Side-chain changes in a nanobody against a GIY-YIG nuclease family protein

The target, a GIY-YIG nuclease family protein from Alphaproteobacteria: MRTYFVYILASQPHGTLYVGVTNDLLSRVEAHRNGEGSKFTSRYNVGLLVHYELFTDIEQAIQREKSLKRYRRDWKINLIERENPNWQDLYPKLRALPGNASDAPGAGLGPRDKPEDDNG

The starting nanobody (VHH): QVQLVESGGGLVQAGGSLRLSCAASGFTSDDYIMAWFRRAPGKEREFVAYIRLPTDSTEYTDSVKGRFTISRDHAKNTVSLQMNSLRPEDTAVYYCAKLNFRRRGSEWYWGQGTRVTVSA

Backbone model:
């Protein structure tokens, strides 16, 4: 079962916002945080994961990502604060989870992320 | 080792109710996404509902909105699906699932399934 995520990154609470879609949330957010995700997020130091939404249908995920990109800034802020009022960075918690029972399947698979509209 | 065990399935008449439970072990109660999926005879497994931590935010497929409620008991590390106003088309094997965030893609851990049959 493939999963897709629509996510929002921030430079800081109430800072610069970036909306993306991916099938590999941890790797994609890590790339942004390391300055390897897009010119926009690197230029504006946008790397705090402040919101994400799960999808099992890629077309629904793409539609949602496009919709969120058209949101007014105050609507994006309200969306973030509904579930994350303190603008906590969600990435360290996702990265630190003991997510597998030690099996490392398929090492060496290349990334399959297809960032849309990486340049703001 | 992650283990998910579903219970509460059975035979019920249309209009009736059932409550499914998923006992989870081998991981902490702070998992970010737990879900229910179902597989009707001759069909592919489909999404039913998920609950996202830490806010317990929920999402549902359209066909079950208003009838099904996903919830979580943090103390007992269980996830439940309250199913009301059941219809024959809800007949399926229901699976509890946990999303495991990983680099190179997230994966689902699956339970064994519990059968729900709704008779006319």
């Amino acid at each position: 079962m493939r999963t897709y995520f629509v996510y929002i990154l921030a430079s800081q609470p109430h800072g610069t916002l970036y909306v993306g879609v991916t099938n590999d949330l941890l790797s994609r957010v890590e790339a942004h945080r390391n300055g390897e995700g897009s010119k926009f997020t690197s230029r504006y130091n946008v790397g705090l994961l402040v919101h994400y939404e799960l999808f099992t249908d890629i077309e629904q995920a793409i539609q949602r990502e496009k919709s969120l990109k058209r949101y007014r800034r105050d609507w994006k802020i309200n969306l973030i604060e509904r579930e994350n009022p303190n603008w906590q960075d969600l990435y360290p918690k996702l990265r630190a989870l003991p997510g597998n029972a030690s099996d490392a399947p398929g090492a060496g698979l290349g990334p399959r992320d297809k960032p849309e509209d990486d340049n703001g | 080792q992650v283990q998910l065990v579903e219970s509460g399935g059975g035979l019920v008449q249309a209009g009736g109710s059932l409550r499914l439970s998923c006992a989870a072990s081998g991981f902490t109660s702070d998992d970010y996404i737990m879900a229910w999926f179902r597989r009707a005879p001759g069909k592919e497994r489909e999404f039913v509902a998920y609950i996202r931590l830490p806010t317990d935010s929920t999402e549902y497929t359209d066909s079950v909105k208003g009838r099904f409620t996903i919830s979580r008991d943090h103390a007992k590390n269980t996830v439940s699906l309250q199913m009301n106003s059941l219809r024959p088309e809800d007949t399926a094997v229901y699976y509890c699932a946990k999303l495991n965030f990983r680099r190179r893609g997230s994966e689902w851990y699956w339970g064994q399934g519990t059968r729900v049959t709704v008779s006319a």

The site centred on the target's strand residues Phe5, Tyr52 and Leu54, a largely hydrophobic surface. Around them lay the target's acidic Asp24, Glu30 and Glu83, and a stretch from Lys93 to Leu97 that mixed basic and nonpolar side chains. Numbering is sequential along each chain rather than by an antibody scheme, and every change was made in the binder.

Nothing was measured in a laboratory: all structures were predicted, and each effect was judged from the computed interface.

1. The first mutant, Ile33 to Pro in CDR1, was predicted to be a tighter binder than the starting design. Ile33 had rested against target Leu54, whereas proline only grazed target Tyr52 and Leu54. Nearby, binder Asp31 gained a salt bridge to target Lys93 and contact with target Leu97. Proline restricts the backbone, so the benefit may have come from how it positioned the loop. This mutant became the current lead.

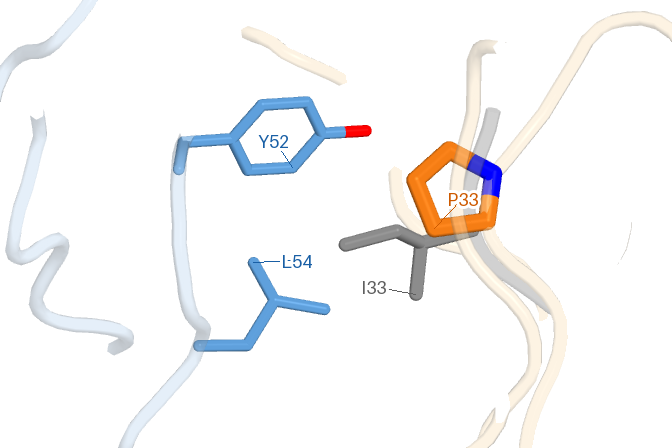
Ile33 to Pro, with the old side chain in gray, the new one in orange, and target Tyr52 and Leu54 in blue. Dashes in these pictures mark polar contacts in a single prediction; some don't hold up in repeat predictions, and the text doesn't count them.

2. As a result of Tyr109 to Val in CDR3, predicted affinity increased. Neither side chain made lasting contact with the target, so the local contacts did not explain the gain. Elsewhere, binder Thr55, Asn100 and Phe101 picked up contacts with target Glu83, Gly99 and Asn100 respectively, while binder Leu53 lost a backbone hydrogen bond to target Tyr52. The change was carried forward.

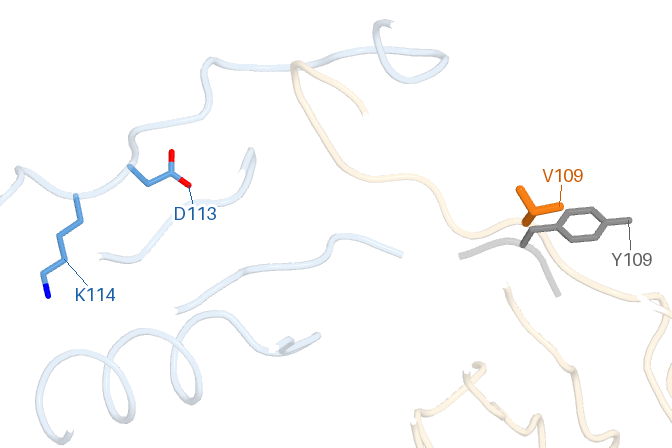
Tyr109 to Val, shown with target Asp113 and Lys114.

3. With Tyr32 to Asn in CDR1, Arg52 to Lys in CDR2, and Asn100 to Phe and Arg104 to Gly in CDR3, the binder was predicted to hold the target far more tightly. The pose moved. Tyr32 had engaged target Leu97 and Pro98; Asn32 instead hydrogen-bonded to the backbone of target Arg95, which also gained a salt bridge from binder Asp31. Phe100 traded asparagine's contact with target Gly99 for nonpolar packing on target Ala96 and Leu97. Lys52 preserved the bonds to target Tyr52 and Glu83, and Gly104 kept a backbone hydrogen bond to target Asp24 while giving up a salt bridge to target Asp103. The new hold around target Arg95 plausibly mattered, but no single change could be credited. All four entered the current lead.

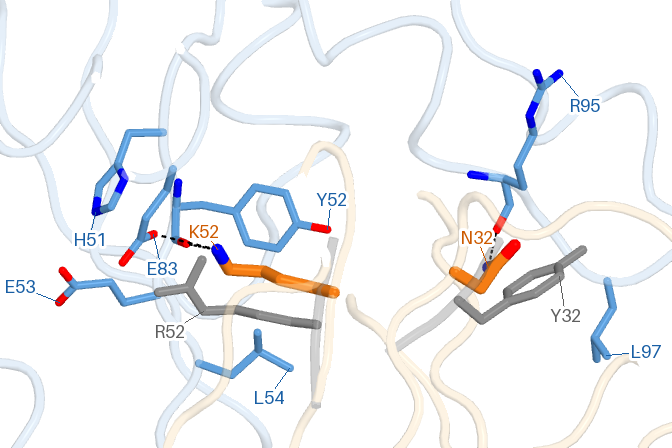
Arg52 to Lys and Tyr32 to Asn, with target Tyr52, Leu54, Glu83, Arg95 and Leu97 among the residues drawn.

4. Computed against the current lead, Ser57 to Gly in CDR2 with Phe100 to Asp, Phe101 to Leu and Val109 to Tyr in CDR3 was strongly negative for binding. In an altered pose, Asp100 lost the packing on target Ala96 and Leu97, and Leu101 kept target Phe5 and Leu94 but let go of Tyr52 and Arg95. Gly57 hardly reached target Glu83, while Tyr109 met target Pro111. Removing both phenyl rings from a largely nonpolar surface was a likely cost, though the changes were not separated. The mutant was dropped.

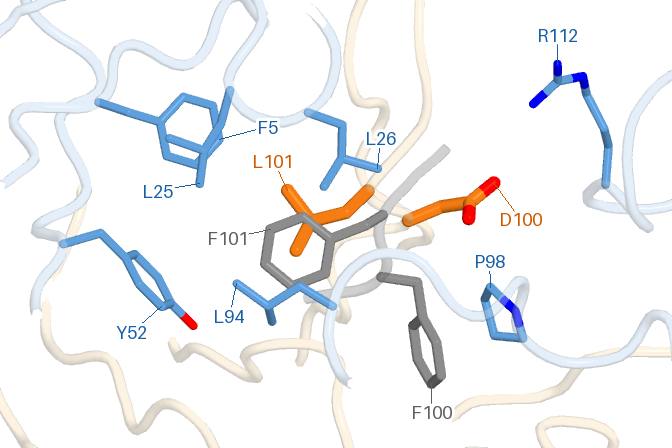
Phe101 to Leu and Phe100 to Asp, with target residues including Phe5, Leu26, Tyr52, Leu94 and Pro98.

5. Ser57 to Arg in CDR2 gave a binder predicted to be on par with the current lead. Serine had simply lain against target Glu83, whereas arginine formed salt bridges with target Glu53 and Glu83. However, it also approached the positive charge of target Arg64, and binder Lys52 lost its own bridge to Glu83. Gains and losses may have cancelled, and Ser57 stayed.

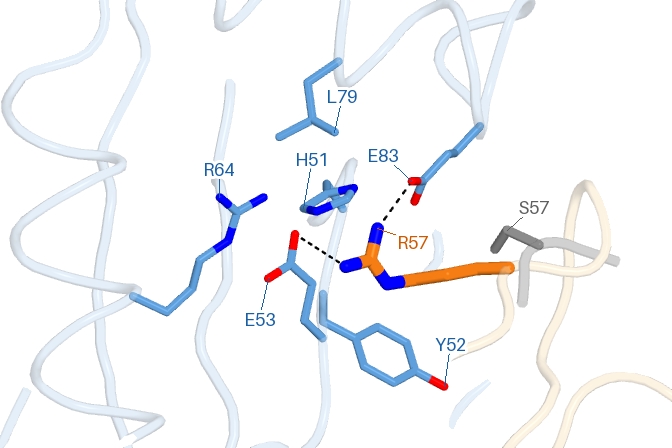
Ser57 to Arg, with target Glu53, Arg64 and Glu83 among the residues drawn.

6. As a result of Asn32 to Gly in CDR1, predicted affinity decreased. Asparagine had packed against target Arg95 and hydrogen-bonded to its backbone; glycine made no stable contact. The binder shifted, and its Asp31 also lost hold of Arg95. This suggested that the short amide side chain helped anchor CDR1, and Asn32 was retained.

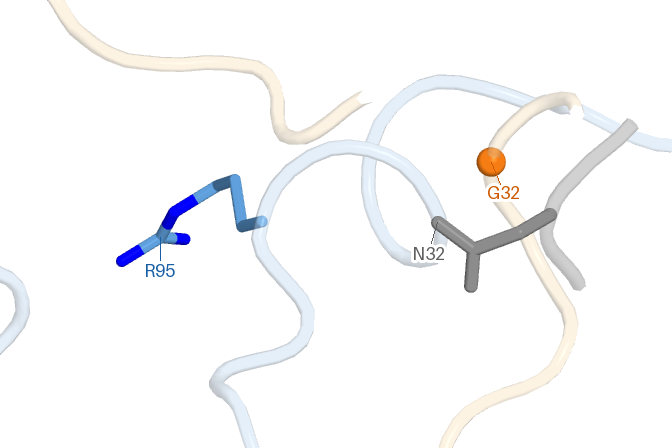
Asn32 to Gly, shown with target Arg95.

7. Carrying Asp31 to Asn in CDR1, Thr58 to Lys in CDR2, and Phe100 to Leu and Arg102 to Leu in CDR3, the mutant was expected to bind more loosely. Neutral Asn31 still touched target Lys93 but could not reproduce aspartate's salt bridges to Lys93 and Arg95. Leu100 lay on target Pro98 instead of Ala96 and Leu97, Leu102 lost contact with target Asp103, and position 58 stayed outside the interface. Lost charge pairing was one plausible cause among several. None of the changes was kept.

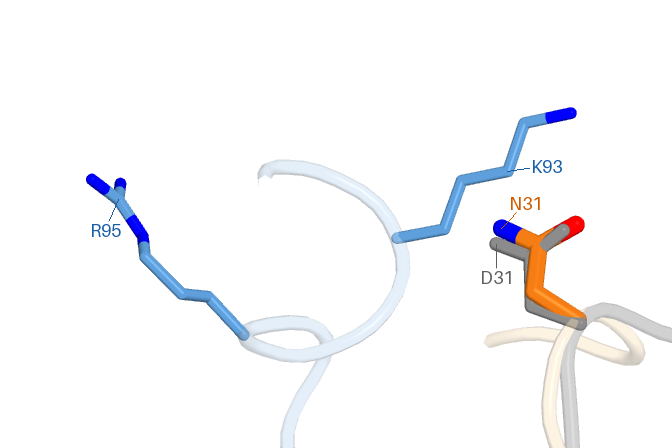
Asp31 to Asn, shown with target Lys93 and Arg95.

8. Modelled against the current lead, Pro33 to Trp in CDR1 was strongly negative for binding. Tryptophan lay against target Tyr52 and Leu54, as proline had, but the pose moved, separating binder Asp31 from target Arg95 and binder Val2 from target Pro98. The bulky ring, or the loss of proline's rigidity, probably displaced the loop. Pro33 remained.

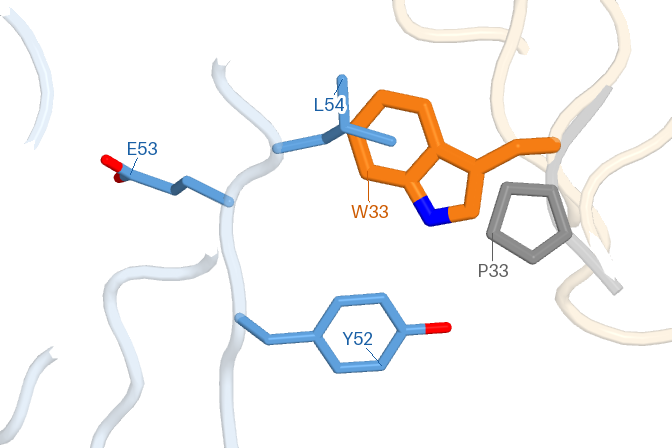
Pro33 to Trp, shown with target Tyr52, Glu53 and Leu54.

9. Asn32 to Tyr in CDR1, Tyr50 to Val in CDR2, and Phe100 to Ile and Phe101 to Trp in CDR3 gave a binder predicted to be far looser than the current lead. Val50 lost tyrosine's packing on target Leu54 and the hydrogen bond to its backbone, and Ile100 had no steady partner. Tyr32 and Trp101 both reached target Leu97 but no longer held target Arg95. With contacts lost in all three loops, the cost may have been shared. The mutant was set aside.

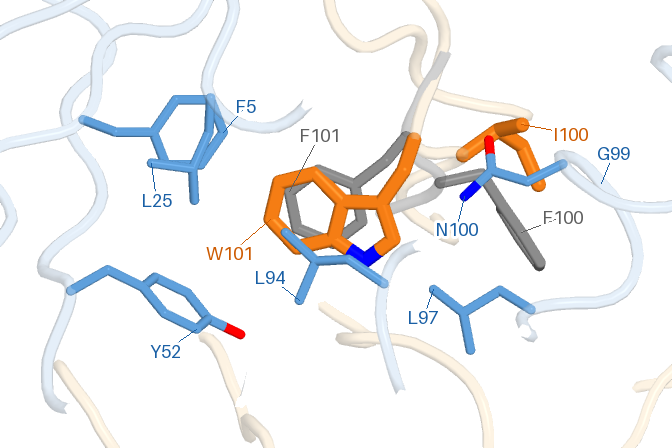
Phe101 to Trp and Phe100 to Ile, with target residues including Phe5, Leu25, Tyr52, Leu94 and Leu97.

10. Following Asn32 to Glu in CDR1, computed affinity fell. An acid might seem a natural partner for target Arg95, but glutamate formed no salt bridge, lost asparagine's hydrogen bond and merely brushed target Leu97. Binder Asp31 lost its bridge to Arg95 as well. The position appeared to suit a short hydrogen-bond donor better than an added negative charge, and Asn32 stayed.

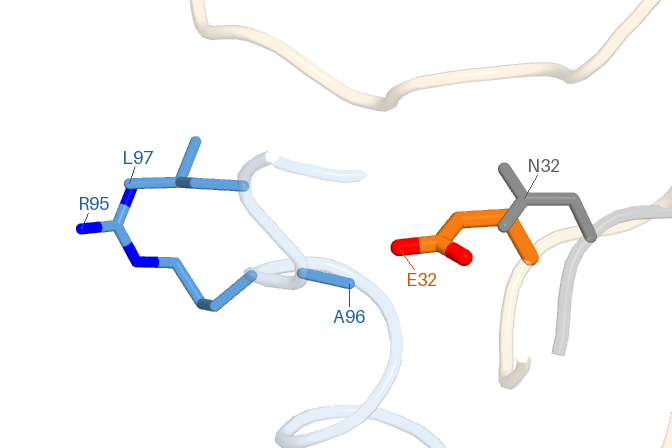
Asn32 to Glu, shown with target Arg95, Ala96 and Leu97.

11. With Leu99 to Phe in CDR3, the nanobody was predicted to bind the target more loosely. Phenylalanine kept leucine's contacts with target Phe5 and Leu54 and added target Thr3. Yet the binder settled differently, losing the packing of its Val2 on target Pro98 and its Asp31 on target Lys93 and Arg95. The larger ring may have fitted only at the expense of these other contacts. Leu99 was kept.

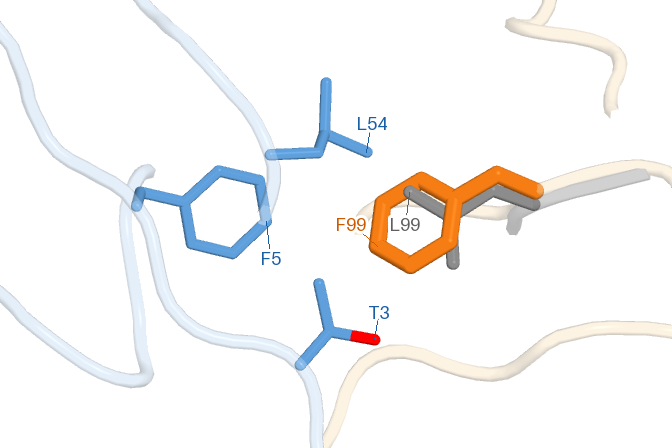
Leu99 to Phe with target Thr3, Phe5 and Leu54, the old binder superimposed on the new pose.

12. Computed against the current lead, Phe101 to Trp in CDR3 was negative for binding. Tryptophan still sat among target Phe5, Leu25, Tyr52 and Leu94, but the pose changed and the main-chain hydrogen bond with target Arg95 disappeared, as it had in mutant 9. Leucine had also lacked this bond in mutant 4, suggesting that phenylalanine's size suited both the hydrophobic cluster and the backbone pairing. The current lead stood.

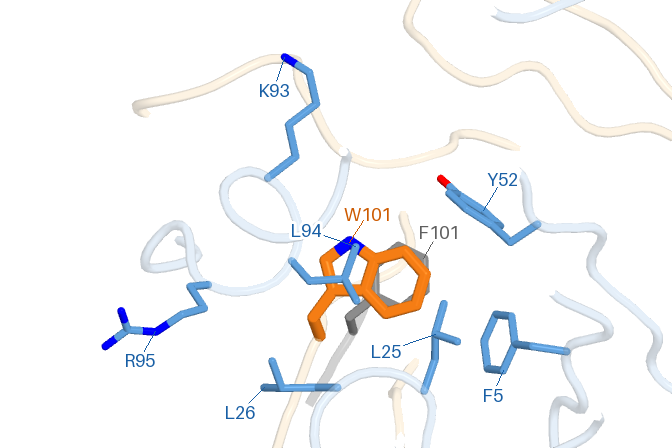
Phe101 to Trp, with target residues including Phe5, Leu25, Tyr52, Leu94 and Arg95.

13. Arg103 to His in CDR3 left predicted binding about level with the current lead. Arginine had formed salt bridges with target Glu30 and Asp103 and hydrogen bonds to the target backbone from Ser102 to Ala104. Histidine instead hydrogen-bonded to target Glu30 and lay against target Leu26 and Ser27. Arginine's extra bonds apparently added little, perhaps because that part of the target is mobile. The change was not adopted.

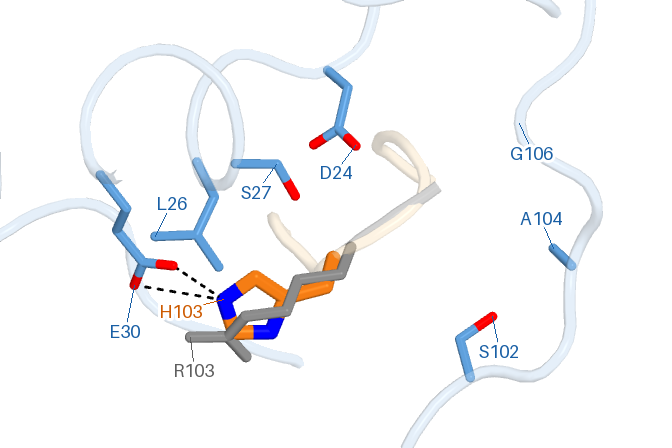
Arg103 to His, with target residues including Leu26, Ser27, Glu30, Ser102 and Ala104.

14. As a result of Phe27 to Lys and Asp31 to Glu in CDR1, with Gly105 to Arg and Ser106 to Lys in CDR3, predicted affinity dropped sharply. In a shifted pose, Glu31 kept the salt bridge to target Lys93 but not to Arg95, and Lys27 lost a faint contact with target Pro98. Arg105 only skimmed the surface, while Lys106 added contacts with target Asn23 and Asp24. These additions seemingly could not offset the disturbance of CDR1, and the mutant was discarded.

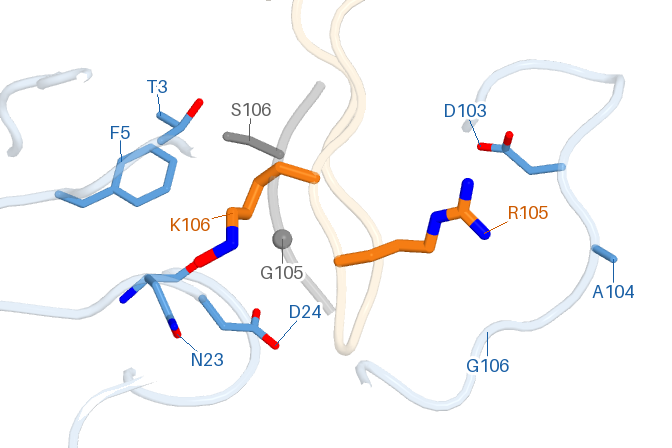
Ser106 to Lys and Gly105 to Arg, with target residues including Phe5, Asn23, Asp24 and Asp103.

15. With Lys52 to Asp in CDR2, the binder was expected to hold the target far more loosely. Lysine had paired with target Glu83, hydrogen-bonded to the backbone of target Tyr52 and leaned on target Leu54. Aspartate stayed in touch with Tyr52 but paired with target Lys93, which lost its bridge to binder Asp31 as the pose moved. Reversing the charge near an acidic target residue probably drove this rearrangement. Lys52 remained.

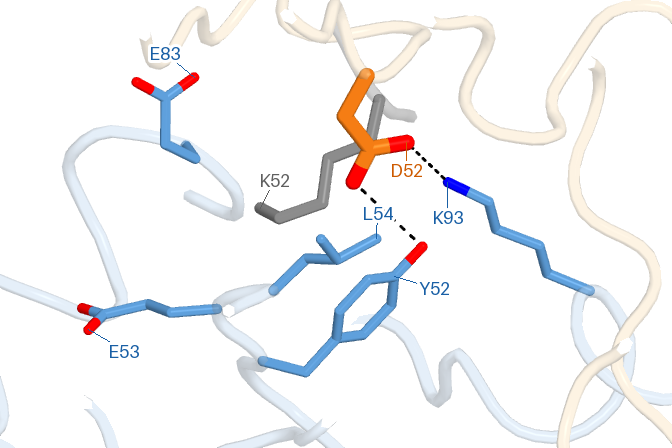
Lys52 to Asp, shown with target Tyr52, Glu53, Leu54, Glu83 and Lys93.

16. Modelled against the current lead, Ser29 to Ile in CDR1 was strongly unfavorable for binding. Serine had only grazed target Arg95, and isoleucine made no lasting contact, so direct contacts did not explain so large an effect. The pose moved, and binder Val2 and Asp31 lost packing on the target, possibly because the branched side chain reshaped CDR1. Ser29 stayed.

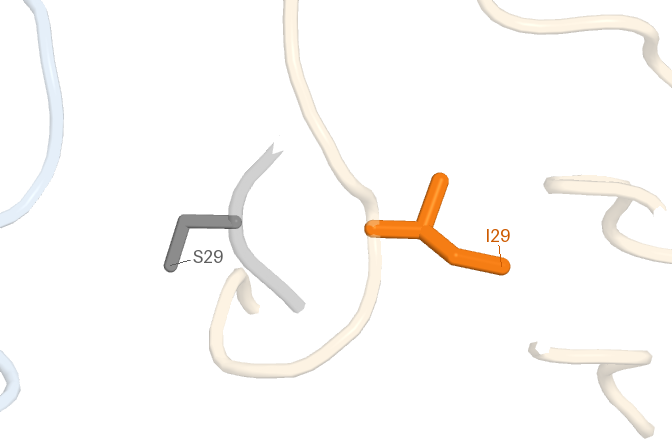
Ser29 to Ile, with the old binder superimposed on the new pose and no target residue near enough to draw.

17. Asn32 to Tyr and Pro33 to Ile in CDR1, with Phe100 to Val and Gly104 to Arg in CDR3, gave a binder predicted to be much looser than the current lead. Three of these changes restored starting residues. Tyr32 lost target Arg95, Ile33 lost target Leu54, and Arg104 lacked the backbone hydrogen bond to target Asp24. Val100 met target Gly99 in place of Ala96 and Leu97. The result was consistent with undoing earlier gains, and nothing was carried forward.

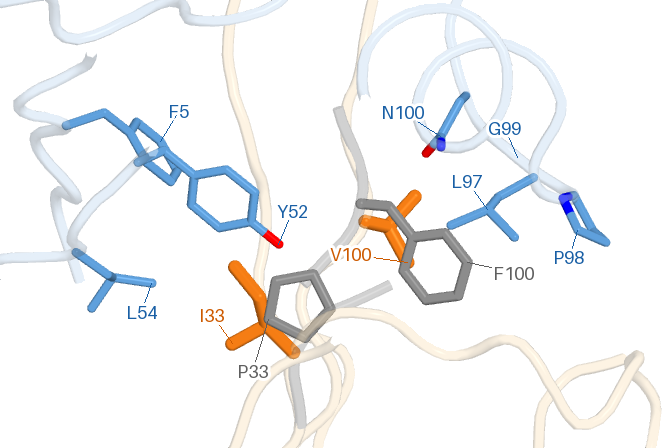
Phe100 to Val and Pro33 to Ile, with target residues including Tyr52, Leu54, Leu97 and Gly99.

18. After Lys52 to Ile and Pro54 to Tyr in CDR2, with Arg102 to Asn and Arg103 to Asn in CDR3, computed affinity decreased greatly. Ile52 still packed against target Tyr52 and Leu54 but could make neither lysine's hydrogen bond nor its salt bridge. Both asparagines lost target Asp103, and Asn103 left the interface altogether. Tyr54 gained a hydrogen bond to target Gln88, apparently too little to replace the lost polar contacts. The current lead was unchanged.

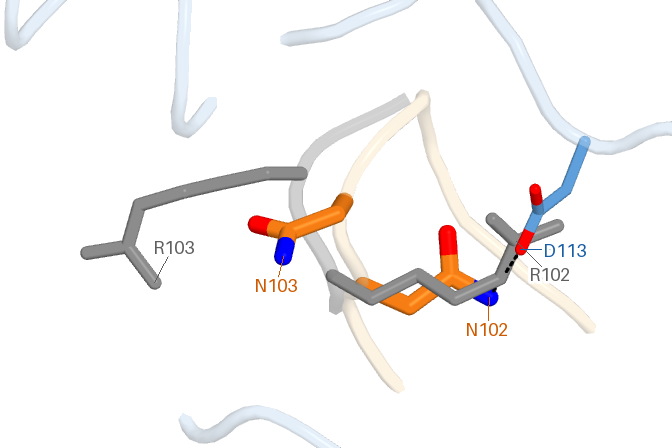
Arg103 to Asn and Arg102 to Asn with target Asp113, the old binder superimposed on the new pose.

The best design overall was mutant 3, with a confidently modelled interface and far tighter predicted binding than the start. It carried Tyr32 to Asn, Ile33 to Pro, Arg52 to Lys, Asn100 to Phe, Arg104 to Gly and Tyr109 to Val.

Its sequence: QVQLVESGGGLVQAGGSLRLSCAASGFTSDDNPMAWFRRAPGKEREFVAYIKLPTDSTEYTDSVKGRFTISRDHAKNTVSLQMNSLRPEDTAVYYCAKLFFRRGGSEWVWGQGTRVTVSA

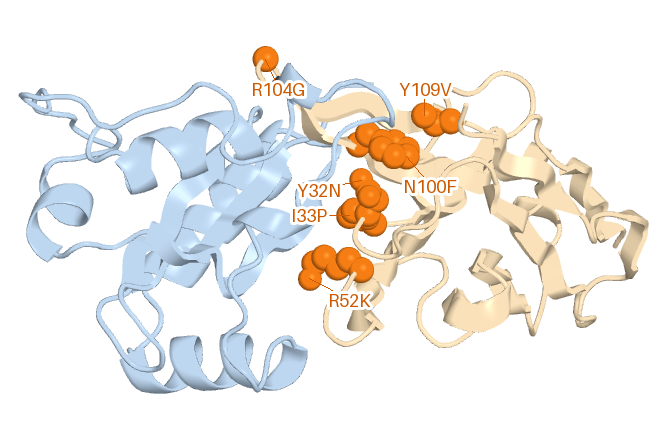
The whole final complex, with the target in pale blue, the binder in pale orange and the side chains that differ from the start as orange spheres.

Against this target, the predictions favored closely fitted hydrophobic side chains over target Phe5, Tyr52 and Leu54, supplied by binder Pro33, Leu99 and Phe101 with support from Tyr50 and Trp108. Enlarging residue 33, 99 or 101 weakened predicted binding even when its hydrophobic contacts survived. Binder Phe100 covered target Ala96 and Leu97, although it was never tested alone.

Around that core, the predictions favored a firm hold on target Lys93 and Arg95, through a short acid at binder position 31, asparagine at 32, a small serine at 29 and the backbone of Phe101. Every mutant predicted to be weaker lost some of position 31's contacts with this basic pair. A positive side chain at binder position 52, facing target Glu83, was also favored, whereas binder positions 57 and 103 tolerated arginine and histidine respectively. The things to avoid, as modelled, were extra bulk in the core, an acid at binder position 32 or 52, and any change that pulled CDR1 away from target Arg95.